# A Nanobody Against a Bacterial Cytidylyltransferase Domain, Mutant by Mutant

The target is a cytidylyltransferase domain-containing protein from Paenibacillaceae, and the binder is a nanobody, a single antibody domain that usually grips its target with three loops called CDRs. Every structure, contact and verdict below comes from computer prediction; nothing here has been measured at the bench. Residues are counted sequentially along each chain, not by an antibody numbering scheme.

Target sequence: MKVIVIIQARMGSTRLPGKIMLPLGSTVVLDYVVSRSKQIGGVTDVIIATSTSDKDTPIWEWCKKNQVSCFRGSEEDVLSRFYDCATAYQPDYFIRVTSDCPFLDYQMMNQIMKQVEEQPVDFVFVNGALPRGLEAEIASFSALETMNRVAREAKYREHVTYYAYEHKHQFQTTSFQAPISLCHPEIRITLDTEDDYLLCHAVAQHFNGDLLVPSQSIVDYLLEHPELAQINSHVKQKDI

Starting nanobody sequence: EVQLVESGGGLVQAGGSLRLSCVASGIDLSGTINAWYRQPPGNERDWVATITPSFILYADSVKGRFTVSRDNAKNTLYLQMNSLEPEDTATYYCWDNDAFIWGQGTLVTVSS

In silico complex, binder last:
């Protein structure tokens, strides 16, 4: 089973421009995402998929400097960017990672990978009320090809896996039960706003800039420190 | 054209103080995110401090010694450095998040 990680990354952000290049710990936000993605067992390649827009050249330059594979494609058609990127690698599966999740749970993805190896499907849907910012998504390359061909509406082009969530009957799917110890939906550890950034910074500082701190440890820390968890508790998640 | 120009670097004795300036042109620093970085000789660029519209963050190594401020009328970012140590010797850079641009740097040398 050949699996790759594709990290979607743009400098553009409505609520926090250039957020993925902001300092975090001893490095930048994007380095957390890349480093944690590389810890997913059985993955052959980790690729940052960004646009050909000049605004995204800093991402490409960062990738060259840090010897990270980088693919440049459509700015607005994120689904085609994923498909074109994946086509170069001919994987059986890809893992979608968004660059606004510096504390993504690579250990949970390792468990999901083992489940897919035993029971091949197109998608695995996670059951459980998880904090925002822990998840990556696995899908088959054949499902990506199908979605790129049939998913015509703009929302499906922007949100790579959203077509599958609305049309589950067109794919072979299963579910993965999130560990109950992670199921704290009041916690938000994603990066979209200044308050999110303040919380991410506090977490990174507490763990001494450890790029690979287990997401469970972060959840446990925030449960013990509700004053920190409240920093971004008012932040609304954007609608699709 | 957007530019950031640092100034105020120089030679200072340990325990001394220095104030760096970063003057912006072509962008308005009010309401943006700015940072100071430093590059010690022969080393990589290290993060020093970040200022947002809402808060200021400092690296642990400079907390209590360094203070960031911004003068909107002069479109200038400042770094006040007190109790300087030889380990603070570096070229100091300012950075703007919106334009994703660096200044050219100003050298600070702290002698023992």
């Amino acid at each position: 089973m050949k699996v790759i990680v594709i990290i979607q990354a743009r400098m553009g952000s409505t609520r926090l421009p250039g957020k993925i290049m902001l300092p975090l710990g001893s490095t930048v936000v994007l380095d957390y995402v890349v480093s944690r993605s590389k810890q997913i067992g059985g993955v052959t390649d980790v690729i940052i998929a960004t646009s050909t827009s000049d605004k995204d050249t800093p991402i490409w330059e960062w990738c060259k400097k840090n010897q990270v594979s980088c693919f440049r494609g459509s700015e607005e058609d994120v689904l085609s960017r994923f498909y074109d990127c994946a086509t170069a690698y001919q994987p059986d599966y890809f893992i979608r990672v968004t660059s606004d999740c510096p504390f993504l749970d690579y250990q949970m993805m390792n468990q999901i990978m083992k489940q897919v190896e035993e029971q091949p499907v197109d998608f695995v849907f996670v059951n459980g009320a998880l904090p925002r910012g822990l998840e990556a998504e696995i899908a088959s390359f054949s499902a990506l090809e199908t979605m790129n061909r049939v998913a015509r509406e703009a929302k499906y082009r922007e949100h790579v896996t959203y077509y599958a969530y609305e049309h589950k009957h067109q794919f072979q799917t299963t579910s993965f039960q999130a560990p109950i110890s992670l199921c704290h939906p009041e916690i938000r550890i994603t990066l979209d706003t200044e308050d999110d950034y303040l919380l991410c910074h506090a977490v990174a500082q507490h763990f001494n800039g450890d790029l690979l701190v287990p997401s469970q440890s972060i959840v446990d820390y925030l449960l013990e420190h509700p004053e920190l968890a409240q920093i971004n508790s008012h932040v609304k998640q954007k609608d699709i | 054209e957007v530019q950031l120009v640092e100034s105020g670097g120089g030679l200072v004795q340990a325990g001394g103080s220095l104030r760096l300036s970063c003057v912006a042109s072509g962008i308005d620093l009010s309401g943006t995110i700015n940072a100071w970085y430093r590059q010690p000789p022969g080393n990589e660029r290290d993060w020093v401090a970040t200022i947002t519209p809402s808060f200021i963050l400092y690296a642990d190594s400079v907390k209590g010694r360094f203070t960031v401020s911004r003068d909107n009328a002069k479109n200038t970012l400042y770094l006040q450095m007190n109790s300087l140590e030889p380990e603070d010797t570096a070229t100091y850079y300012c950075w703007d998040n919106d334009a994703f641009i660096w200044g050219q740097g100003t050298l600070v040398t702290v002698s023992s």

The starting design sits across two neighboring surfaces of the target. Its CDR2 lies along a helical stretch, where binder Thr52 and Ser54 hydrogen-bond to target Glu194, Pro53 packs against Glu194, Phe55 covers Glu194, Tyr197 and Leu198, and Leu57 rests on Tyr197 and His201. The other surface is mostly greasy. There, binder Ile33 (CDR1) and Trp95 (CDR3) pack on target Leu22, and Phe100 (CDR3) packs on Met11, Met21 and Pro58. Binder Asn97 (CDR3) hydrogen-bonds to the backbone of target Pro17 and packs on Gly18. Framework residue Trp47 bridges the two surfaces, touching target Pro23 and His201.

Each mutant below is built on the current lead, the best design so far, and replaces it only if predicted to be better.

**1.** The first mutation is Ser54→Phe, in CDR2. Ser54 hydrogen-bonds to target Glu194 through both its backbone and its side chain. The change seems to hurt predicted binding badly, so the starting design remains the current lead. The model finds no reliable placement for this mutant, so no new contacts can be read. A likely reason is that phenylalanine cannot replace serine's side-chain hydrogen bond to a charged glutamate.

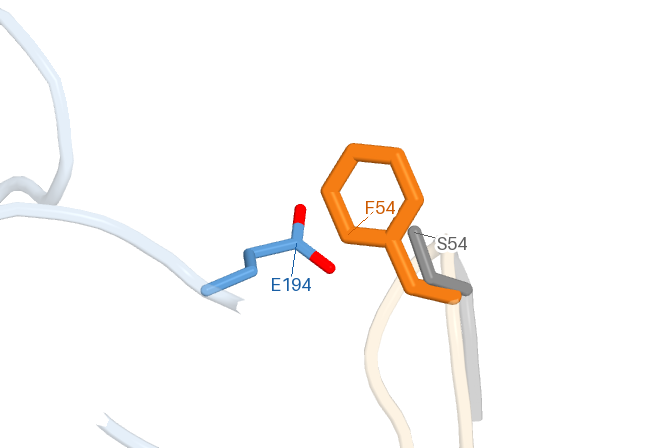
Ser54→Phe laid onto the starting design's pose, near target Glu194, with the old side chain in gray, the new one in orange and the target in blue. Dashes in these pictures mark polar contacts in a single prediction; the text goes by what most predictions agree on, which may be fewer bonds.

**2.** Here the mutation is Ile33→Val, in CDR1. Ile33 packs on target Leu22. For this variant, the predicted affinity shows a large loss, and the current lead stays. Again the model offers no dependable pose. Valine is also greasy but slightly smaller, so it may fill the contact less well, though that alone hardly accounts for so large a drop.

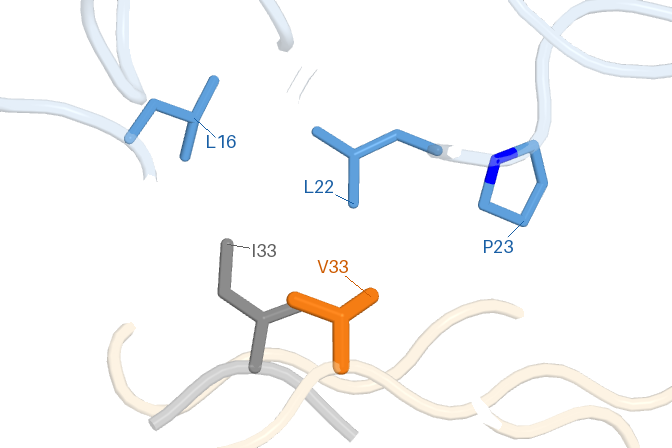
Ile33→Val, with target Leu16, Leu22 and Pro23.

**3.** This mutant combines Thr50→Met and Leu57→Arg in CDR2 with Trp95→Phe in CDR3. Thr50 only grazes target Pro23 and Tyr197, Leu57 packs on Tyr197 and His201, and Trp95 packs on Leu22. Scoring of the trio against the target places it far below the current lead in predicted binding, and it is dropped. With no trustworthy pose, the three effects can't be separated. One plausible contributor is arginine's charge, which replaces a greasy side chain at position 57.

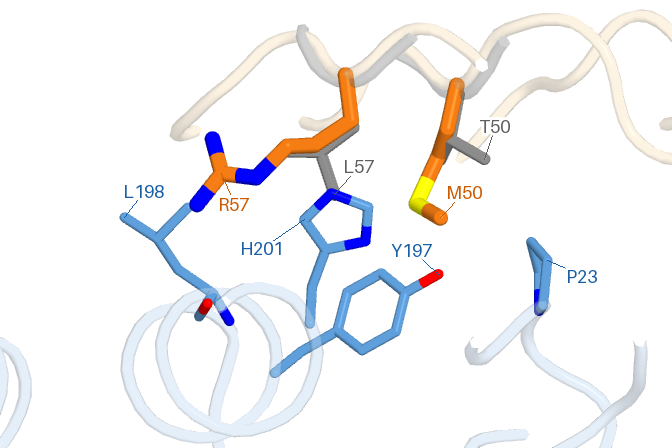
Thr50→Met and Leu57→Arg laid onto the earlier pose, with target Pro23, Tyr197, Leu198 and His201.

**4.** Next come Ser54→Arg and Phe55→Leu in CDR2, with Asp98→Ala in CDR3. Ser54 makes its two hydrogen bonds to target Glu194, Phe55 covers Glu194, Tyr197 and Leu198, and Asp98 lies only loosely near Pro17. Looking at this combination, the predicted binding verdict is plainly unfavorable, so the current lead is unchanged. This time there is a pose to read. Arg54 keeps the backbone hydrogen bond and forms salt bridges with target Glu194 and Asp195, while Leu55 loses Tyr197 and Ala98 makes no lasting contact. The new salt bridges look attractive, so the contacts don't clearly explain the loss.

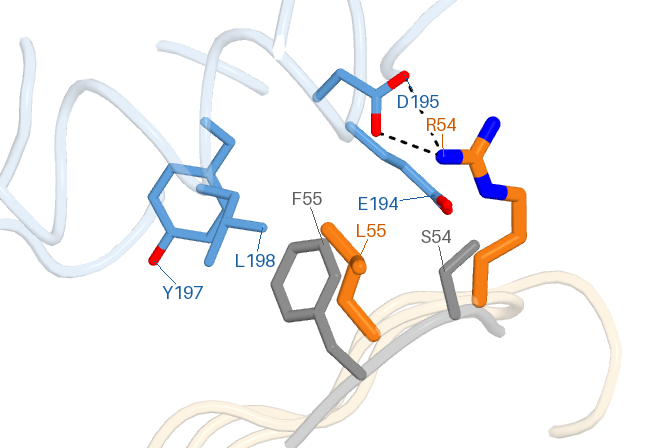
Ser54→Arg and Phe55→Leu, with target Glu194, Asp195, Tyr197 and Leu198.

**5.** The mutations are Thr52→Asn and Leu57→Trp in CDR2 and Asn97→Leu in CDR3. Thr52 hydrogen-bonds to target Glu194, Leu57 packs on Tyr197 and His201, and Asn97 hydrogen-bonds to the backbone of Pro17 while packing on Gly18. What the trio does, basically, is reduce predicted binding by a wide margin, and the current lead stays. No credible pose emerges, so blame can't be assigned. Leucine at 97 can't make asparagine's side-chain hydrogen bond, which may contribute.

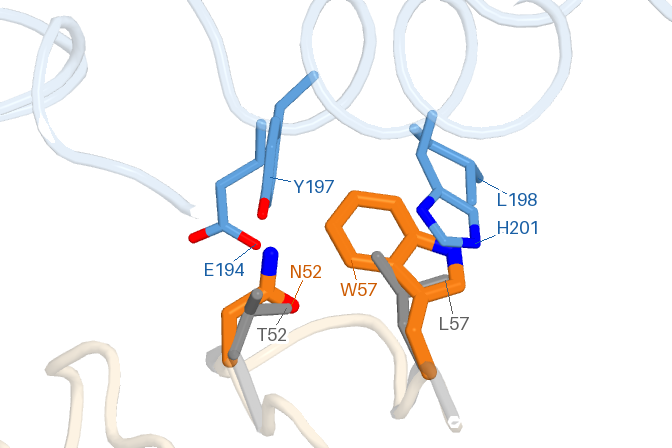
Thr52→Asn and Leu57→Trp laid onto the earlier pose, with target Glu194, Tyr197, Leu198 and His201.

**6.** A single mutation, Phe55→Ala, trims the large CDR2 side chain that covers target Glu194, Tyr197 and Leu198. With Phe55→Ala, the binder is predicted to hold the target more firmly, and this mutant becomes the current lead. Ala55 itself touches only Leu198. Around it, binder Thr52 now packs on Glu194, Leu57 trades Tyr197 for Leu198, and the backbone of Tyr58 hydrogen-bonds to Gln205. Perhaps the smaller side chain gives its neighbors room to settle closer.

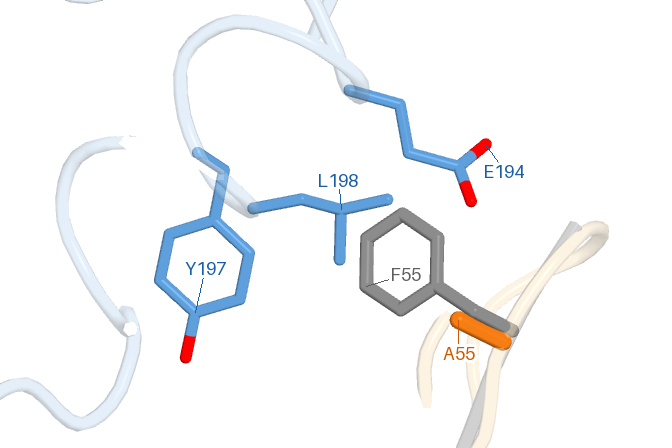
Phe55→Ala, with target Glu194, Tyr197 and Leu198.

**7.** Two CDR2 mutations come together, Thr50→Asp and Leu57→Glu. In the current lead, Thr50 makes only glancing contact with target Pro23 and Tyr197, and Leu57 packs on Leu198 and His201. The pair seems to hurt predicted binding badly, and it is not carried forward. The model gives no reliable pose. Both mutations add negative charge close to a helix that already presents Glu194 and Asp195, so repulsion is a reasonable guess, though the two can't be told apart.

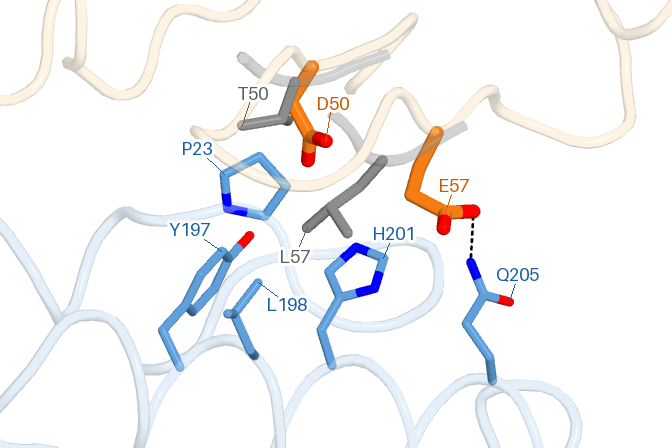
Thr50→Asp and Leu57→Glu, with target Pro23, Tyr197, Leu198, His201 and Gln205.

**8.** This mutant pairs Ser54→Lys in CDR2 with Asp98→Ala in CDR3. Ser54 hydrogen-bonds to target Glu194 through backbone and side chain, while Asp98 has no lasting contact. For this variant, the result is a predicted affinity gain, and it becomes the current lead. Lys54 keeps the backbone hydrogen bond, packs on Glu194 and forms a salt bridge with Asp195; Ala98 still makes no steady contact. A positive charge suits this acidic patch, but the pair was tested together, so the gain can't be assigned to lysine alone.

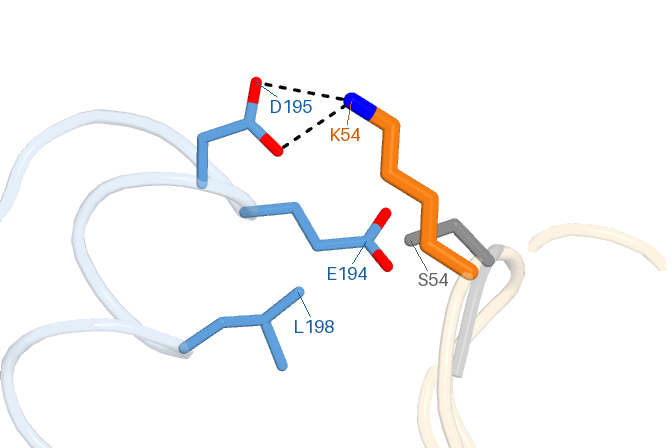
Ser54→Lys, with target Glu194, Asp195 and Leu198.

**9.** The mutations are Pro53→Thr and Ile56→Gln in CDR2 and Asn97→Ser in CDR3. Pro53 packs on target Glu194, Ile56 has no steady contact, and Asn97 hydrogen-bonds to the backbone of Pro17 and packs on Gly18 and Leu22. Scoring of the trio places it above the current lead in predicted binding, so it takes over. Thr53 hydrogen-bonds to Glu194 through both backbone and side chain, Gln56 remains without steady contact, and Ser97 keeps only light touches. Elsewhere, Ile33 gains Leu16 and Tyr197, and Trp95 gains Met21. Threonine's hydroxyl, which proline lacks, probably helps, but no single mutation is isolated.

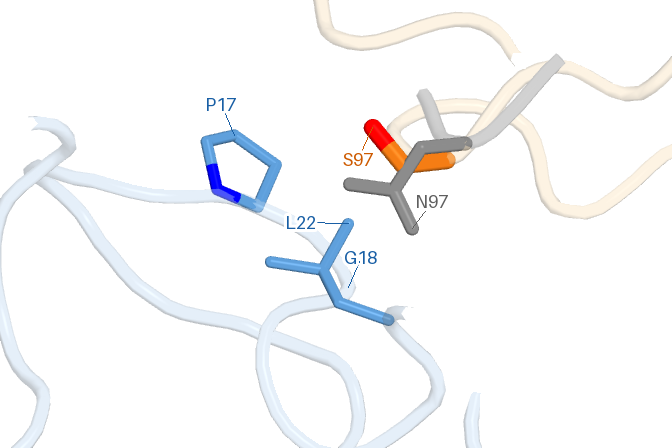
Asn97→Ser, with target Pro17, Gly18 and Leu22.

**10.** Here Asn34→Leu in CDR1 joins Phe100→Asn in CDR3. Asn34 has no steady target contact, whereas Phe100 packs on target Met11, Met21 and Pro58. Looking at the pair, the predicted binding verdict is neutral, and the current lead stays. Asn100 still reaches Met11 and Pro58 but loses Met21, and Trp95 lets go of Pro23. The contacts alone would suggest a loss, so they don't explain the tie.

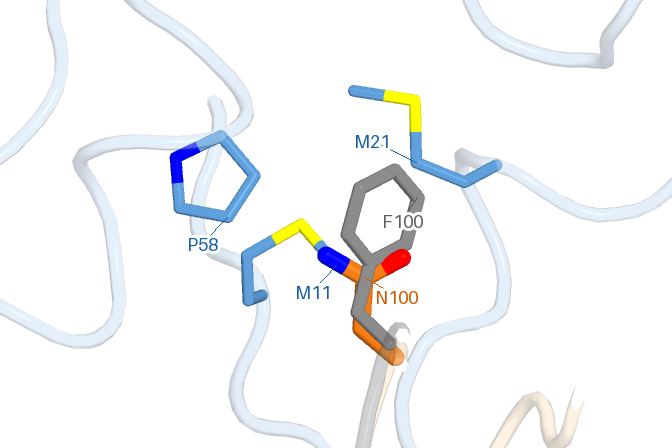
Phe100→Asn, with target Met11, Met21 and Pro58.

**11.** Phe100→Tyr now stands alone, changing the CDR3 ring that packs on target Met11, Met21 and Pro58. What it does, basically, is leave predicted binding about as it was, so the current lead is kept. Tyr100 packs on the same three residues. That fits the chemistry, since tyrosine is also aromatic and adds only a hydroxyl.

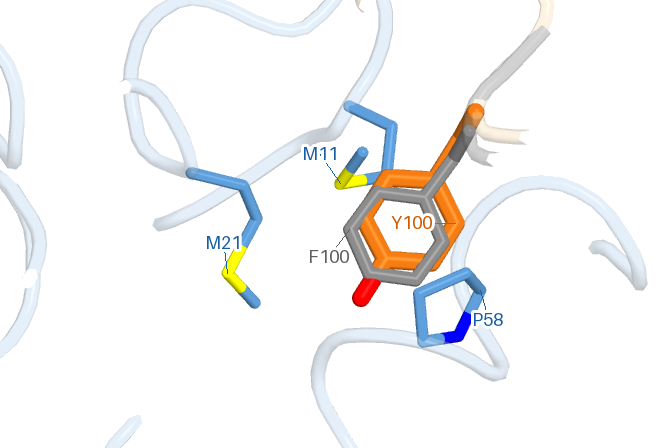
Phe100→Tyr, with target Met11, Met21 and Pro58.

**12.** The mutations are Thr52→Arg and Leu57→Tyr in CDR2 and Trp95→Tyr in CDR3. Thr52 hydrogen-bonds to target Glu194 and packs on it and Tyr197, Leu57 packs on Leu198 and His201, and Trp95 packs on Met21, Leu22 and Pro23. With all three, the binder is predicted to hold the target far less firmly, and the current lead stands. No dependable pose is available. All three positions are in close contact beforehand, so changes of size there may disrupt the fit, but which one matters most is unknown.

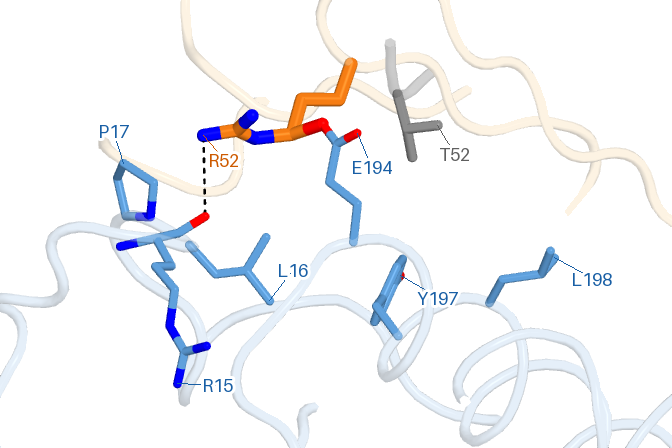
Thr52→Arg, with target Arg15, Leu16, Pro17, Glu194, Tyr197 and Leu198.

**13.** Thr53→Ser is a small CDR2 mutation. Thr53 hydrogen-bonds to target Glu194 through both backbone and side chain. The change seems to do next to nothing to predicted binding, so the current lead remains. Ser53 makes both hydrogen bonds too, presumably because it keeps the hydroxyl and loses only a methyl group.

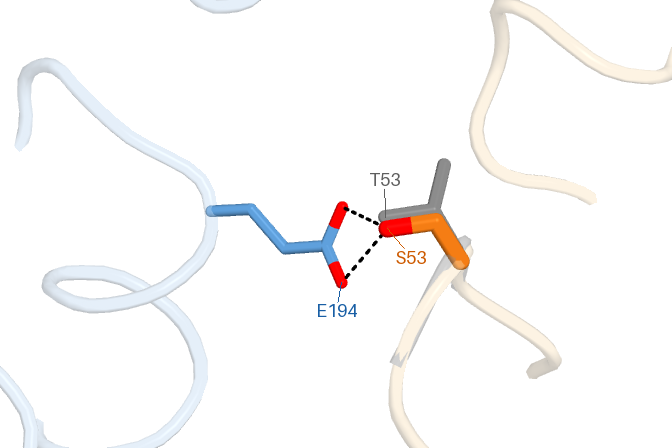
Thr53→Ser, with target Glu194.

**14.** This mutant joins Lys54→Arg in CDR2 with Phe100→Tyr in CDR3. Lys54 makes a backbone hydrogen bond to target Glu194, packs on it and forms a salt bridge with Asp195; Phe100 packs on Met11, Met21 and Pro58. For this variant, predicted affinity is at rough parity, and the current lead is kept. Arg54 retains the hydrogen bond and the salt bridge but no longer packs on Glu194, while Tyr100 keeps all its partners. The shared positive charge of lysine and arginine likely accounts for the similarity.

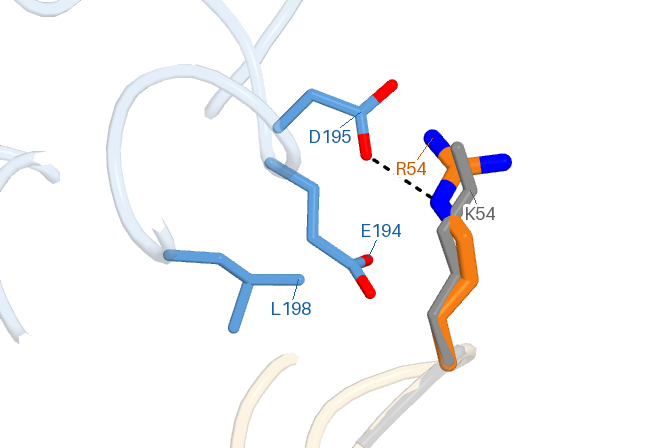
Lys54→Arg, with target Glu194, Asp195 and Leu198.

**15.** The mutations are Ile33→Val in CDR1, Thr50→Ile in CDR2 and Ala98→Ile in CDR3. Ile33 packs on target Leu16, Leu22 and Tyr197, Thr50 grazes Pro23 and Tyr197, and Ala98 packs on Pro17. Scoring of the trio places it plainly below the current lead in predicted binding, and it is set aside. Val33 keeps only Leu22, Ile50 packs on Pro23, Ile98 stays on Pro17, and Trp47 gains a hydrogen bond to the backbone of Gly25. The smaller valine's lost contacts may outweigh these gains, though the trio can't be untangled.

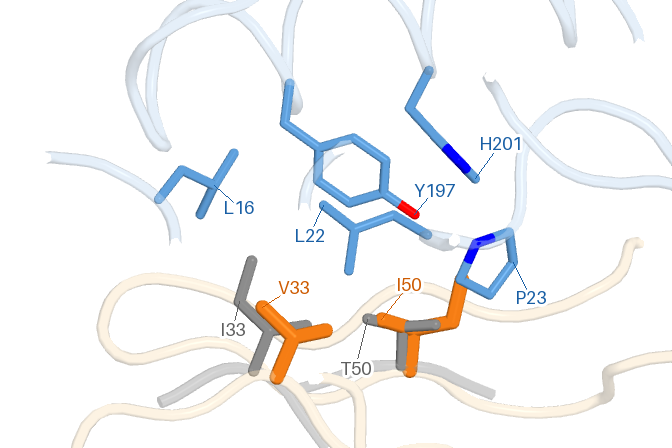
Ile33→Val and Thr50→Ile, with target Leu16, Leu22, Pro23, Tyr197 and His201.

**16.** Tyr58→Phe removes a hydroxyl from a CDR2 side chain that sits at the margin, just brushing target Gln205. Looking at it, the predicted binding verdict is neutral, and the current lead stays. Phe58 brushes Gln205 in the same way, so the hydroxyl appears to contribute little here.

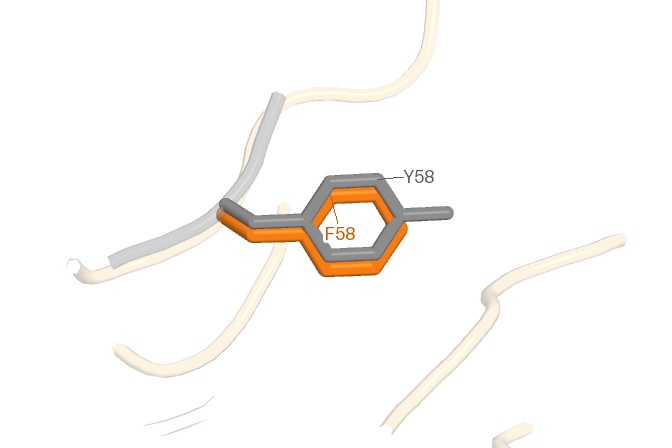
Tyr58→Phe, where no target residue lies close enough to be drawn.

The overall best is therefore mutant 9, which carries Pro53→Thr, Ser54→Lys, Phe55→Ala, Ile56→Gln, Asn97→Ser and Asp98→Ala. It is predicted to bind far better than the starting design.

Final nanobody sequence: EVQLVESGGGLVQAGGSLRLSCVASGIDLSGTINAWYRQPPGNERDWVATITTKAQLYADSVKGRFTVSRDNAKNTLYLQMNSLEPEDTATYYCWDSAAFIWGQGTLVTVSS

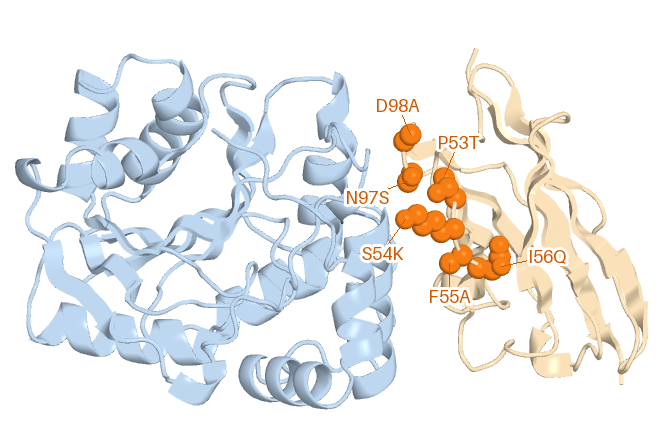
The whole final complex, with the target in pale blue, the binder in pale orange and the side chains that differ from the start as orange spheres.

What does this target want from a binder? Against the acidic stretch at target Glu194 and Asp195, the predictions favor a hydrogen-bonding CDR2. Threonine or serine serves equally well at binder position 53, and lysine or arginine looks about equal at 54 in the final setting. Phenylalanine at 54 is strongly disfavored. At 55, small alanine beats phenylalanine, the clearest single gain. Thr52 is best left alone, since both mutants that change it fare far worse, although always with other mutations.

Leu57 belongs against target Leu198 and His201. Arginine, glutamate, tryptophan and tyrosine all appear there only in strongly disfavored combinations, so keeping leucine is the cautious choice. On the greasy surface, the predictions favor isoleucine at 33 over even valine, and Trp95 should probably stay, as phenylalanine and tyrosine appear only in losing combinations. Position 100 is more forgiving: tyrosine matches phenylalanine, and asparagine does so alongside a second mutation.

At 97 and 98, serine and alanine sit in the best design, but their own shares are unproven. Trp47, which touches target Pro23 and His201, is never varied, so its importance is only suggested by its contacts. Above all, avoid putting bulk or the wrong charge into the tightly packed center, and treat every one of these preferences as a prediction awaiting experiment.